Client: The target is a YdhG-like domain-containing protein from the Terrabacteria group.

Target sequence: MHVFEEYISKIGNPELKQRTQDILQWVEDTFPQLEPRIAWNQPMFTDHGTFIIGFSVAKHHISVAPEAKGINQFSADIVQAGYDHGKNLFRMKESLPVDYPLLKKIIEFNIEDKADCSTFWRK

Starting minibinder sequence: MSKEDDKIMKEVLKILVEKDEKDVIYIILKKFLSPEEKYKYAEFLLEYVKENGKDDDAVDFIFEILFENN

Predicted complex (target, then binder):
């Protein structure tokens, strides 16, 4: 959590501040092999130098970026959770609960699918 | 990019985002600039829109540019 403290401190919405802290801590606890980092002022996690998942806090939601393949693989689950999505992100509105089982599946998929990936992004 | 070019680019991008010129911003960041410049200016612009509190659509648009593979 130390690397994310400054980012979290800038979140004005108290509910989203707590939610973001809870999500980032949960990822660290559940996937201790992942490297927590800040890039482009956004919190993210990498594994052996490859991107696994990133987050951005907007005024009324948290956006989750698992790469396009992660969106496509889990698009039905994302919609079932009530979340909107684009090509490269989905949005967890503050009015909706965080779907931790979904986040776990997404992260597990990216870890496994990118196990031999030597670049930051998928090719 | 020179210090003058950098300052001008930042001012242009602020004007474009305030006018909601998403297509022009996308062309500049994704098609015209190098990947390294894209990250620099997208990072700047994302912080600008978050600090000015305009709307979440602008935040998401820039966040997606940052996290879209080059």
């Amino acid at each position: 959590m130390h690397v994310f403290e400054e980012y979290i401190s800038k979140i004005g919405n108290p509910e989203l501040k707590q939610r973001t802290q809870d999500i980032l801590q949960w990822v660290e606890d559940t996937f201790p092999q992942l490297e927590p980092r800040i890039a482009w002022n956004q919190p993210m996690f990498t594994d052996h130098g490859t991107f696994i998942i990133g987050f951005s806090v907007a005024k009324h939601h948290i956006s989750v970026a698992p790469e396009a393949k992660g969106i496509n693989q889990f698009s039905a689950d994302i919609v079932q959770a009530g979340y909107d999505h684009g090509k490269n992100l989905f949005r967890m509105k503050e009015s909706l609960p965080v779907d931790y089982p979904l986040l776990k599946k997404i992260i597990e998929f990216n870890i496994e699918d990118k196990a031999d990936c030597s670049t930051f992004w998928r090719k | 990019m020179s210090k003058e070019d950098d300052k001008i680019m930042k001012e242009v991008l602020k004007i474009l985002v305030e006018k909601d010129e998403k297509d022009v911003i996308y062309i500049i960041l994704k098609k015209f600039l190098s990947p390294e410049e894209k990250y620099k200016y997208a990072e700047f612009l994302l912080e600008y829109v978050k600090e000015n509190g305009k709307d979440d659509d602008a935040v998401d648009f820039i966040f997606e540019i940052l996290f879209e593979n080059n």

Consultant: All structures and binding changes discussed here are computed predictions, with no measurement to confirm them.

Client: The first variant swaps the binder's tyrosine 39 to arginine. This helix 3 tyrosine lies against the target's Trp40 and hydrogen-bonds to Trp121. What happens?

Consultant: Predicted binding is reduced, so the starting design remains the template, the best design so far. Arginine still meets Trp40 but loses the bond to Trp121, and the binder's Asn69 also slips off Trp121. Tyrosine's ring and hydroxyl probably suit this tryptophan pair better.

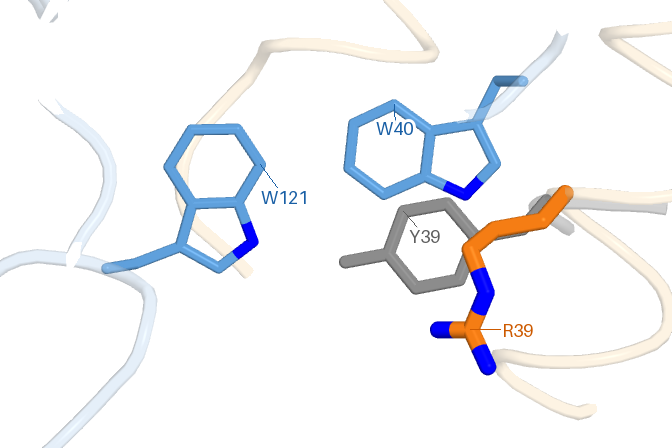
Tyrosine 39 to arginine, with the old side chain in gray, the new one in orange and the target's Trp40 and Trp121 in blue. Dashes in these pictures mark polar contacts in a single prediction; a bond that most other predictions lack is treated as absent in the text.

Client: What about valine 59 to lysine, in helix 4, where valine rests on the target's Ala58?

Consultant: Predicted binding is far weaker, and valine stays. The variant cannot be placed reliably on the target, so its contacts are unknown. Possibly a long, charged side chain does not fit where a compact, nonpolar one sits.

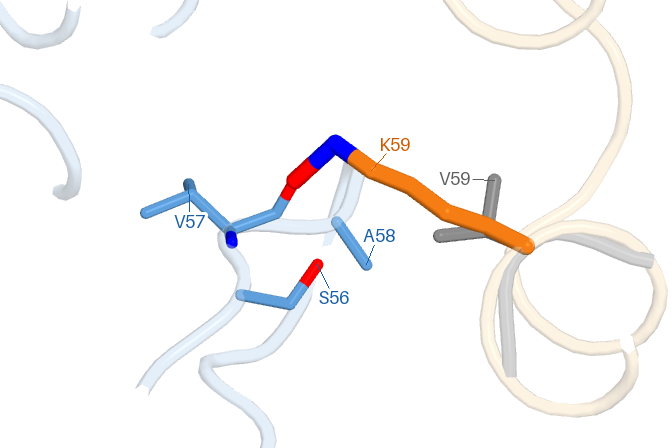
Valine 59 to lysine, with the target's Ser56, Val57 and Ala58.

Client: And glycine 53 to aspartate? That loop residue only grazes the target's Lys59.

Consultant: Predicted binding is essentially unchanged, and the template keeps glycine. Aspartate also just brushes Lys59 and forms no salt bridge, so the opposite charges apparently gain little from each other.

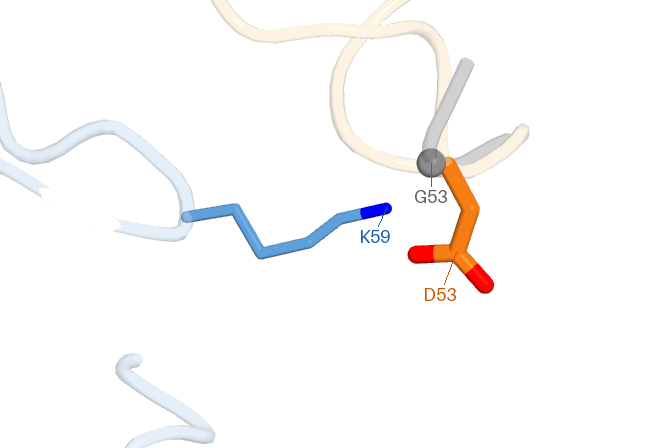
Glycine 53 to aspartate, near the target's Lys59.

Client: The binder's loop residue Asn69 touches the target's Trp121 and hydrogen-bonds to the Arg122 backbone. How does asparagine 69 to proline fare?

Consultant: The swap is computed to be favorable, and this variant becomes the template. Proline stays against Trp121 but gives up the hydrogen bond. The contacts do not explain the gain, though proline's rigidity might steady the binder's tail.

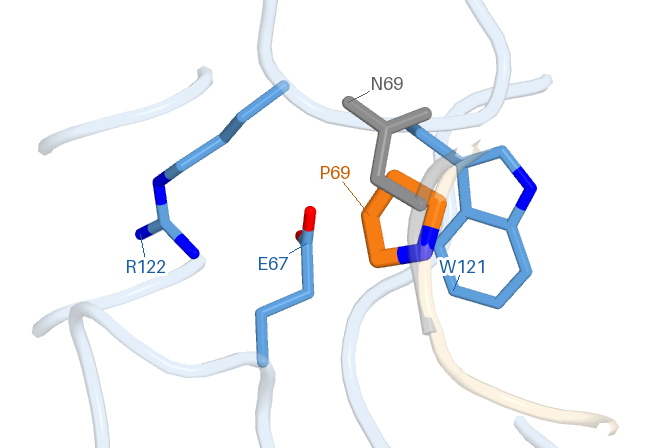
Asparagine 69 to proline, with the target's Glu67, Trp121 and Arg122.

Client: In helix 4, Phe67 contacts the target's Trp40, Gln42, Met44, Phe51, Ala65 and Trp121. What does phenylalanine 67 to methionine do?

Consultant: Predicted binding is improved, so Met67 joins Pro69 in the template. Methionine keeps Trp40, Phe51, Ala65 and Trp121 while letting go of Gln42 and Met44. With no new partner to explain the result, one guess is that its flexible chain settles more easily into this hydrophobic patch.

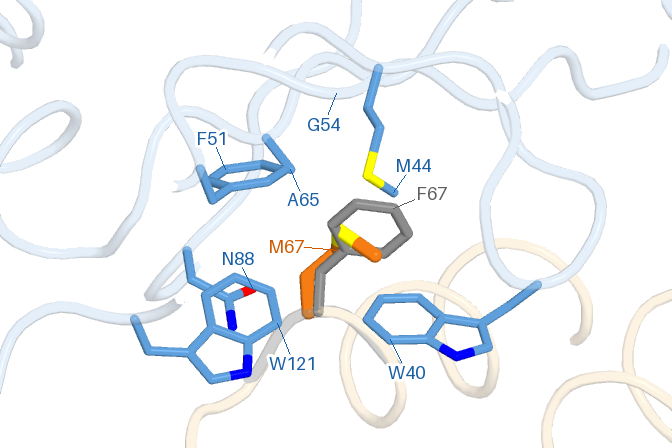
Phenylalanine 67 to methionine, among the target's Trp40, Met44, Phe51, Ala65 and Trp121.

Client: How does tyrosine 39 to arginine do on this template, where tyrosine still engages the target's Trp40 and Trp121?

Consultant: It is inferior by the score, and tyrosine stays. Arginine now lies against both tryptophans but still lacks the hydrogen bond to Trp121, which suggests that touching them is not enough.

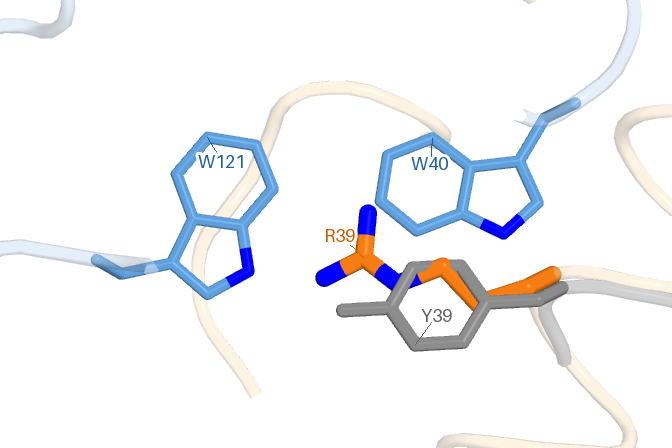
Tyrosine 39 to arginine, beside the target's Trp40 and Trp121.

Client: Next is aspartate 56 to serine, in helix 4. Aspartate sits against the target's Ala58, Lys59 and His61 and hydrogen-bonds to the backbone of Lys59 and His60.

Consultant: Predicted binding is weaker, so the swap is dropped. Serine only skims those residues and makes neither bond. It is probably too short to replace a carboxylate that accepts hydrogen bonds from this target loop.

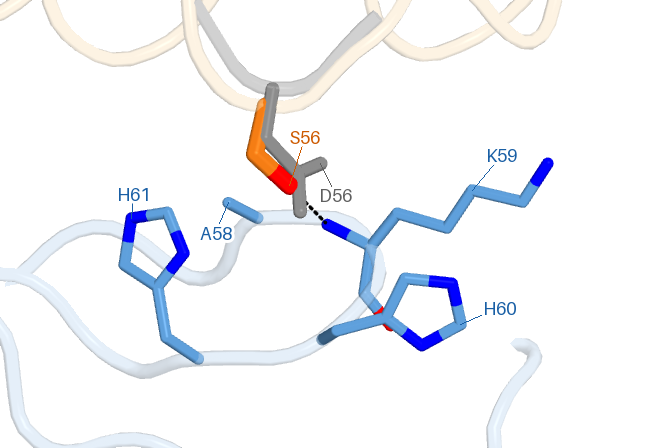
Aspartate 56 to serine, with the target's Ala58, Lys59, His60 and His61.

Client: What of glutamate 68 to arginine? This loop glutamate has only glancing contact with the target's Lys87 and Asn88.

Consultant: By the model, that variant is less likely to bind, and glutamate is retained. Arginine does settle against Asn88, but it turns a negative charge positive near Lys87, and repulsion may outweigh the added contact.

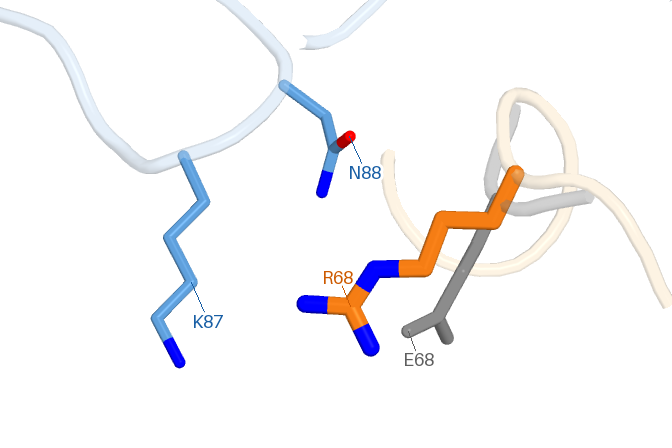
Glutamate 68 to arginine, near the target's Lys87 and Asn88.

Client: Lys50, in helix 3, hydrogen-bonds to the target's Tyr7, Gln42 and Ser56 and to the Val57 backbone. What follows from lysine 50 to isoleucine?

Consultant: The swap is computed to be unfavorable, and lysine stays. Isoleucine makes none of those bonds and hardly reaches Gln42. A hydrogen bond gained between the binder's Glu64 and the target's Asn88 does not compensate. This polar site seems to need lysine's long reach and amino group.

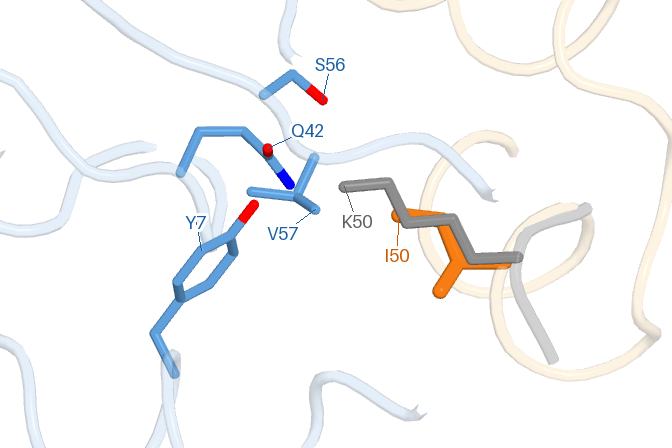
Lysine 50 to isoleucine, with the target's Tyr7, Gln42, Ser56 and Val57.

Client: And proline 69 to glycine, where the loop proline leans on the target's Trp121?

Consultant: Predicted binding is about the same, so the template keeps proline. Glycine scarcely meets Trp121, while the binder's Glu64 gains a hydrogen bond to the target's Asn88. Since flexible glycine does as well, rigidity is a doubtful explanation for proline's advantage over asparagine. Removing asparagine may be what matters.

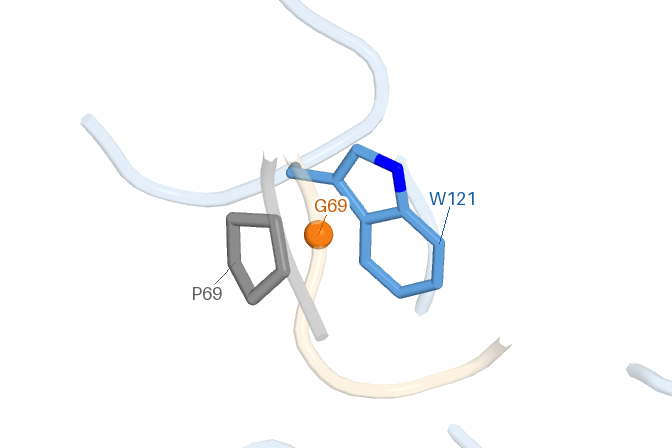
Proline 69 to glycine, beside the target's Trp121.

Client: What about lysine 50 to phenylalanine, replacing the side chain that bonds to the target's Tyr7, Gln42, Ser56 and Val57?

Consultant: Predicted binding is greatly reduced, and the template stands. The ring rests on the target's Lys10 instead, and all of lysine's hydrogen bonds disappear. Nonpolar bulk is apparently no substitute for them.

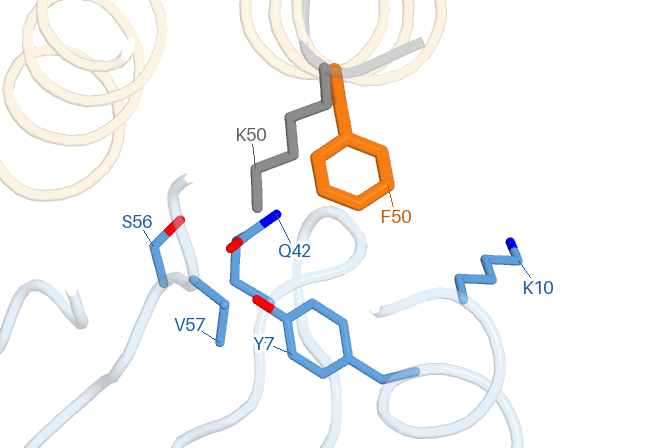
Lysine 50 to phenylalanine, with the target's Tyr7, Lys10, Gln42, Ser56 and Val57.

Client: Phe63, in helix 4, lies across the target's strand residues Gln42, Phe55, Ser56, Ser63 and Ala65. How does phenylalanine 63 to methionine compare?

Consultant: The two are about level by the score, and phenylalanine stays. Methionine keeps Gln42 and Ser56, loses the others and picks up Leu89. Elsewhere, the binder's Glu64 gains bonds to the target's Asn88 and Leu89, while its Lys50 loses the one to Tyr7. These shifts may cancel, and the position seems to tolerate another sizeable hydrophobic residue.

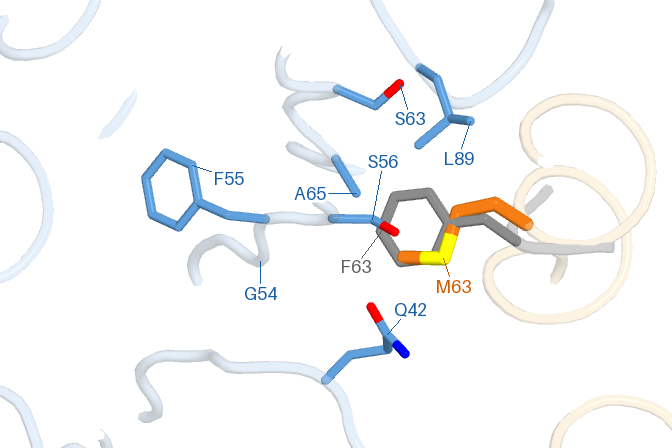
Phenylalanine 63 to methionine, with the target's Gln42, Phe55, Ser56, Ser63, Ala65 and Leu89.

Client: Its helix neighbor Glu64 touches the target's Asn88 and Leu89 and hydrogen-bonds to the backbone of Lys87 and Asn88. What does glutamate 64 to valine do?

Consultant: It leaves predicted binding roughly unchanged and is not carried forward. Valine loses the side-chain bonds but keeps the Leu89 contact and a bond from its own backbone to Asn88. Glutamate's bonds may be worth little here, perhaps because water competes for them.

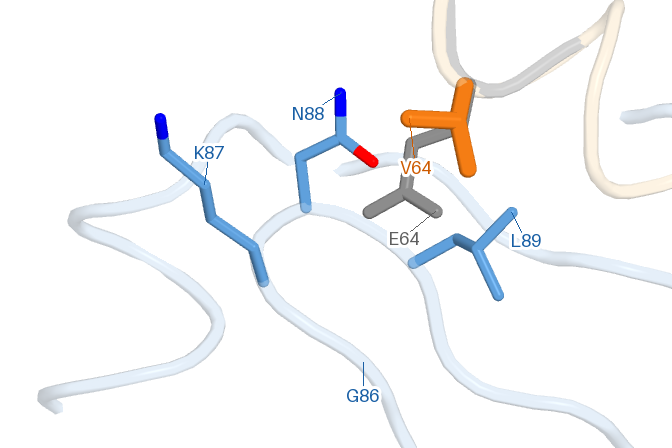
Glutamate 64 to valine, with the target's Gly86, Lys87, Asn88 and Leu89.

Client: What about tyrosine 39 to tryptophan, at the helix 3 position that rests on the target's Trp40 and bonds to Trp121?

Consultant: That variant is far inferior by the score, so tyrosine remains. Tryptophan keeps the Trp40 contact but, like arginine, lacks the bond to Trp121. This points to a role for tyrosine's hydroxyl, although the contacts do not explain why the loss is so large.

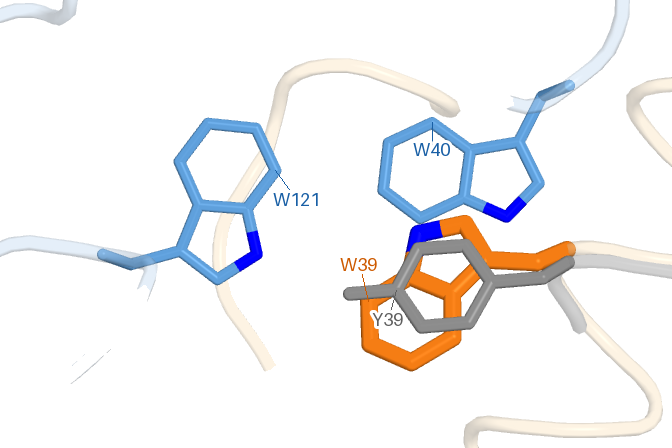
Tyrosine 39 to tryptophan, beside the target's Trp40 and Trp121.

Client: And lysine 50 to leucine, again where lysine bonds to the target's Tyr7, Gln42, Ser56 and Val57?

Consultant: Predicted binding is much weaker, and lysine is kept. Leucine makes only faint contact with Val57. Like isoleucine and phenylalanine, it has no side-chain hydrogen-bond donor, which is probably their shared problem.

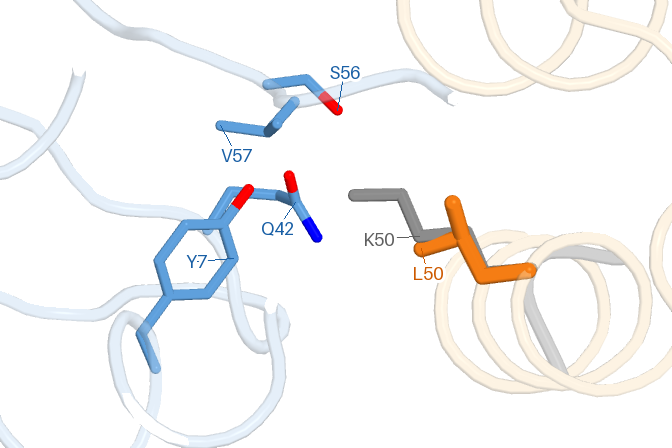
Lysine 50 to leucine, with the target's Tyr7, Gln42, Ser56 and Val57.

Client: How about aspartate 56 to glutamine? Aspartate holds the backbone of the target's Lys59 and His60 and also touches Ala58 and His61.

Consultant: This swap is computed to be unfavorable, and aspartate stays. Glutamine keeps Ala58 and Lys59, including the Lys59 backbone bond, but loses His60 and His61. Taken with serine, it suggests that this loop prefers aspartate's particular length and charge.

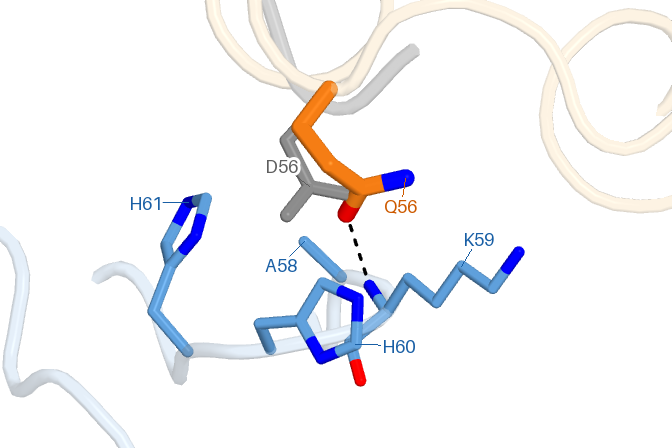
Aspartate 56 to glutamine, with the target's Ala58, Lys59, His60 and His61.

Client: In helix 4, Met67 nestles against the target's Trp40, Phe51, Ala65 and Trp121. What happens with methionine 67 to tyrosine?

Consultant: Predicted binding is stronger, and this variant becomes the template. Tyrosine keeps Trp40, Phe51 and Ala65, trades Trp121 for Gly54 and Leu89, and hydrogen-bonds to Ser56. It plausibly fills the hydrophobic patch while satisfying a polar group at its edge, using a hydroxyl that phenylalanine and methionine lack.

Other binder residues shift too. Phe63 gains contact with the target's Val57 and Glu64 a bond to Asn88, while Leu46 leaves Gln42 and Lys50 loses its bonds to Tyr7 and Ser56.

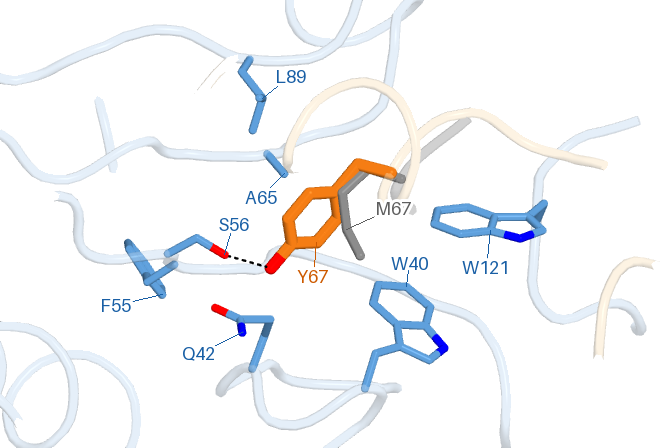
Methionine 67 to tyrosine, among the target's Trp40, Ser56, Ala65, Leu89 and Trp121.

Client: And glutamate 64 to asparagine? Here glutamate touches the target's Asn88 and Leu89, bonding to the Asn88 side chain and the backbone of Lys87 and Asn88.

Consultant: Predicted binding is effectively unchanged, so glutamate stays. Asparagine retains only a hydrogen bond to Asn88, and the binder's Phe63 loses contact with Leu89. As with valine, glutamate's extra contacts appear dispensable.

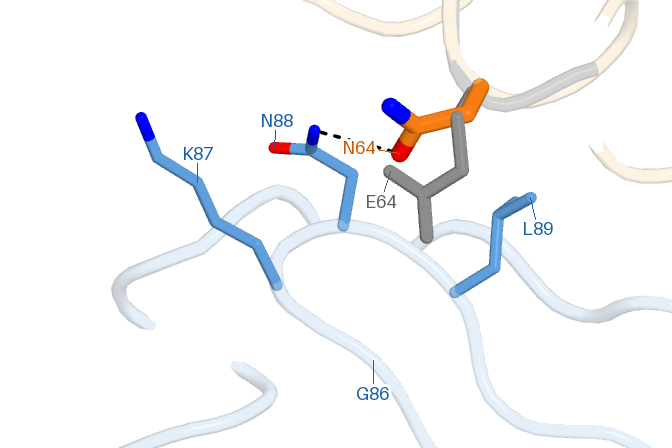
Glutamate 64 to asparagine, with the target's Gly86, Lys87, Asn88 and Leu89.

Client: Which design is best overall?

Consultant: The one carrying asparagine 69 to proline and phenylalanine 67 to tyrosine, reached by way of methionine. Its predicted binding is far stronger than the starting design's, and its interface is modelled with confidence.

Final sequence: MSKEDDKIMKEVLKILVEKDEKDVIYIILKKFLSPEEKYKYAEFLLEYVKENGKDDDAVDFIFEILYEPN

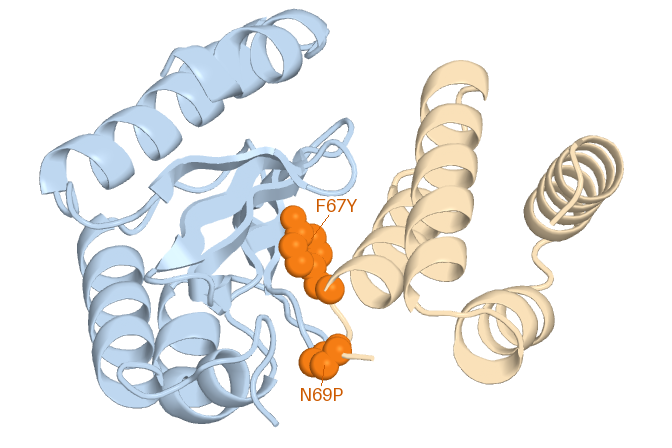
The whole final complex, with the target in pale blue, the binder in pale orange and the changed side chains, Tyr67 and Pro69, as orange spheres.

Client: So what does this target want from a binder?

Consultant: The predictions favor hydrophobic contact from helices 3 and 4, combined with well-placed hydrogen bonds. Binder position 67 does best with tyrosine, covering the target's Trp40, Phe51 and Ala65 and bonding to Ser56. Position 39 also favors tyrosine, against the target's Trp40 and Trp121. Lysine at 50 and aspartate at 56 bond to the target's backbone, and a compact valine suits 59. The binder's Glu43, Asp60 and Leu66 also sit in the interface, but no variant tests them.

The model allows more freedom elsewhere: phenylalanine or methionine at 63, glutamate, valine or asparagine at 64, and proline or glycine rather than asparagine at 69. It disfavors nonpolar residues at 50, arginine or tryptophan at 39, serine or glutamine at 56, and lysine at 59. Arginine is also disfavored at 68, where the final design's glutamate forms a predicted salt bridge with the target's Lys87.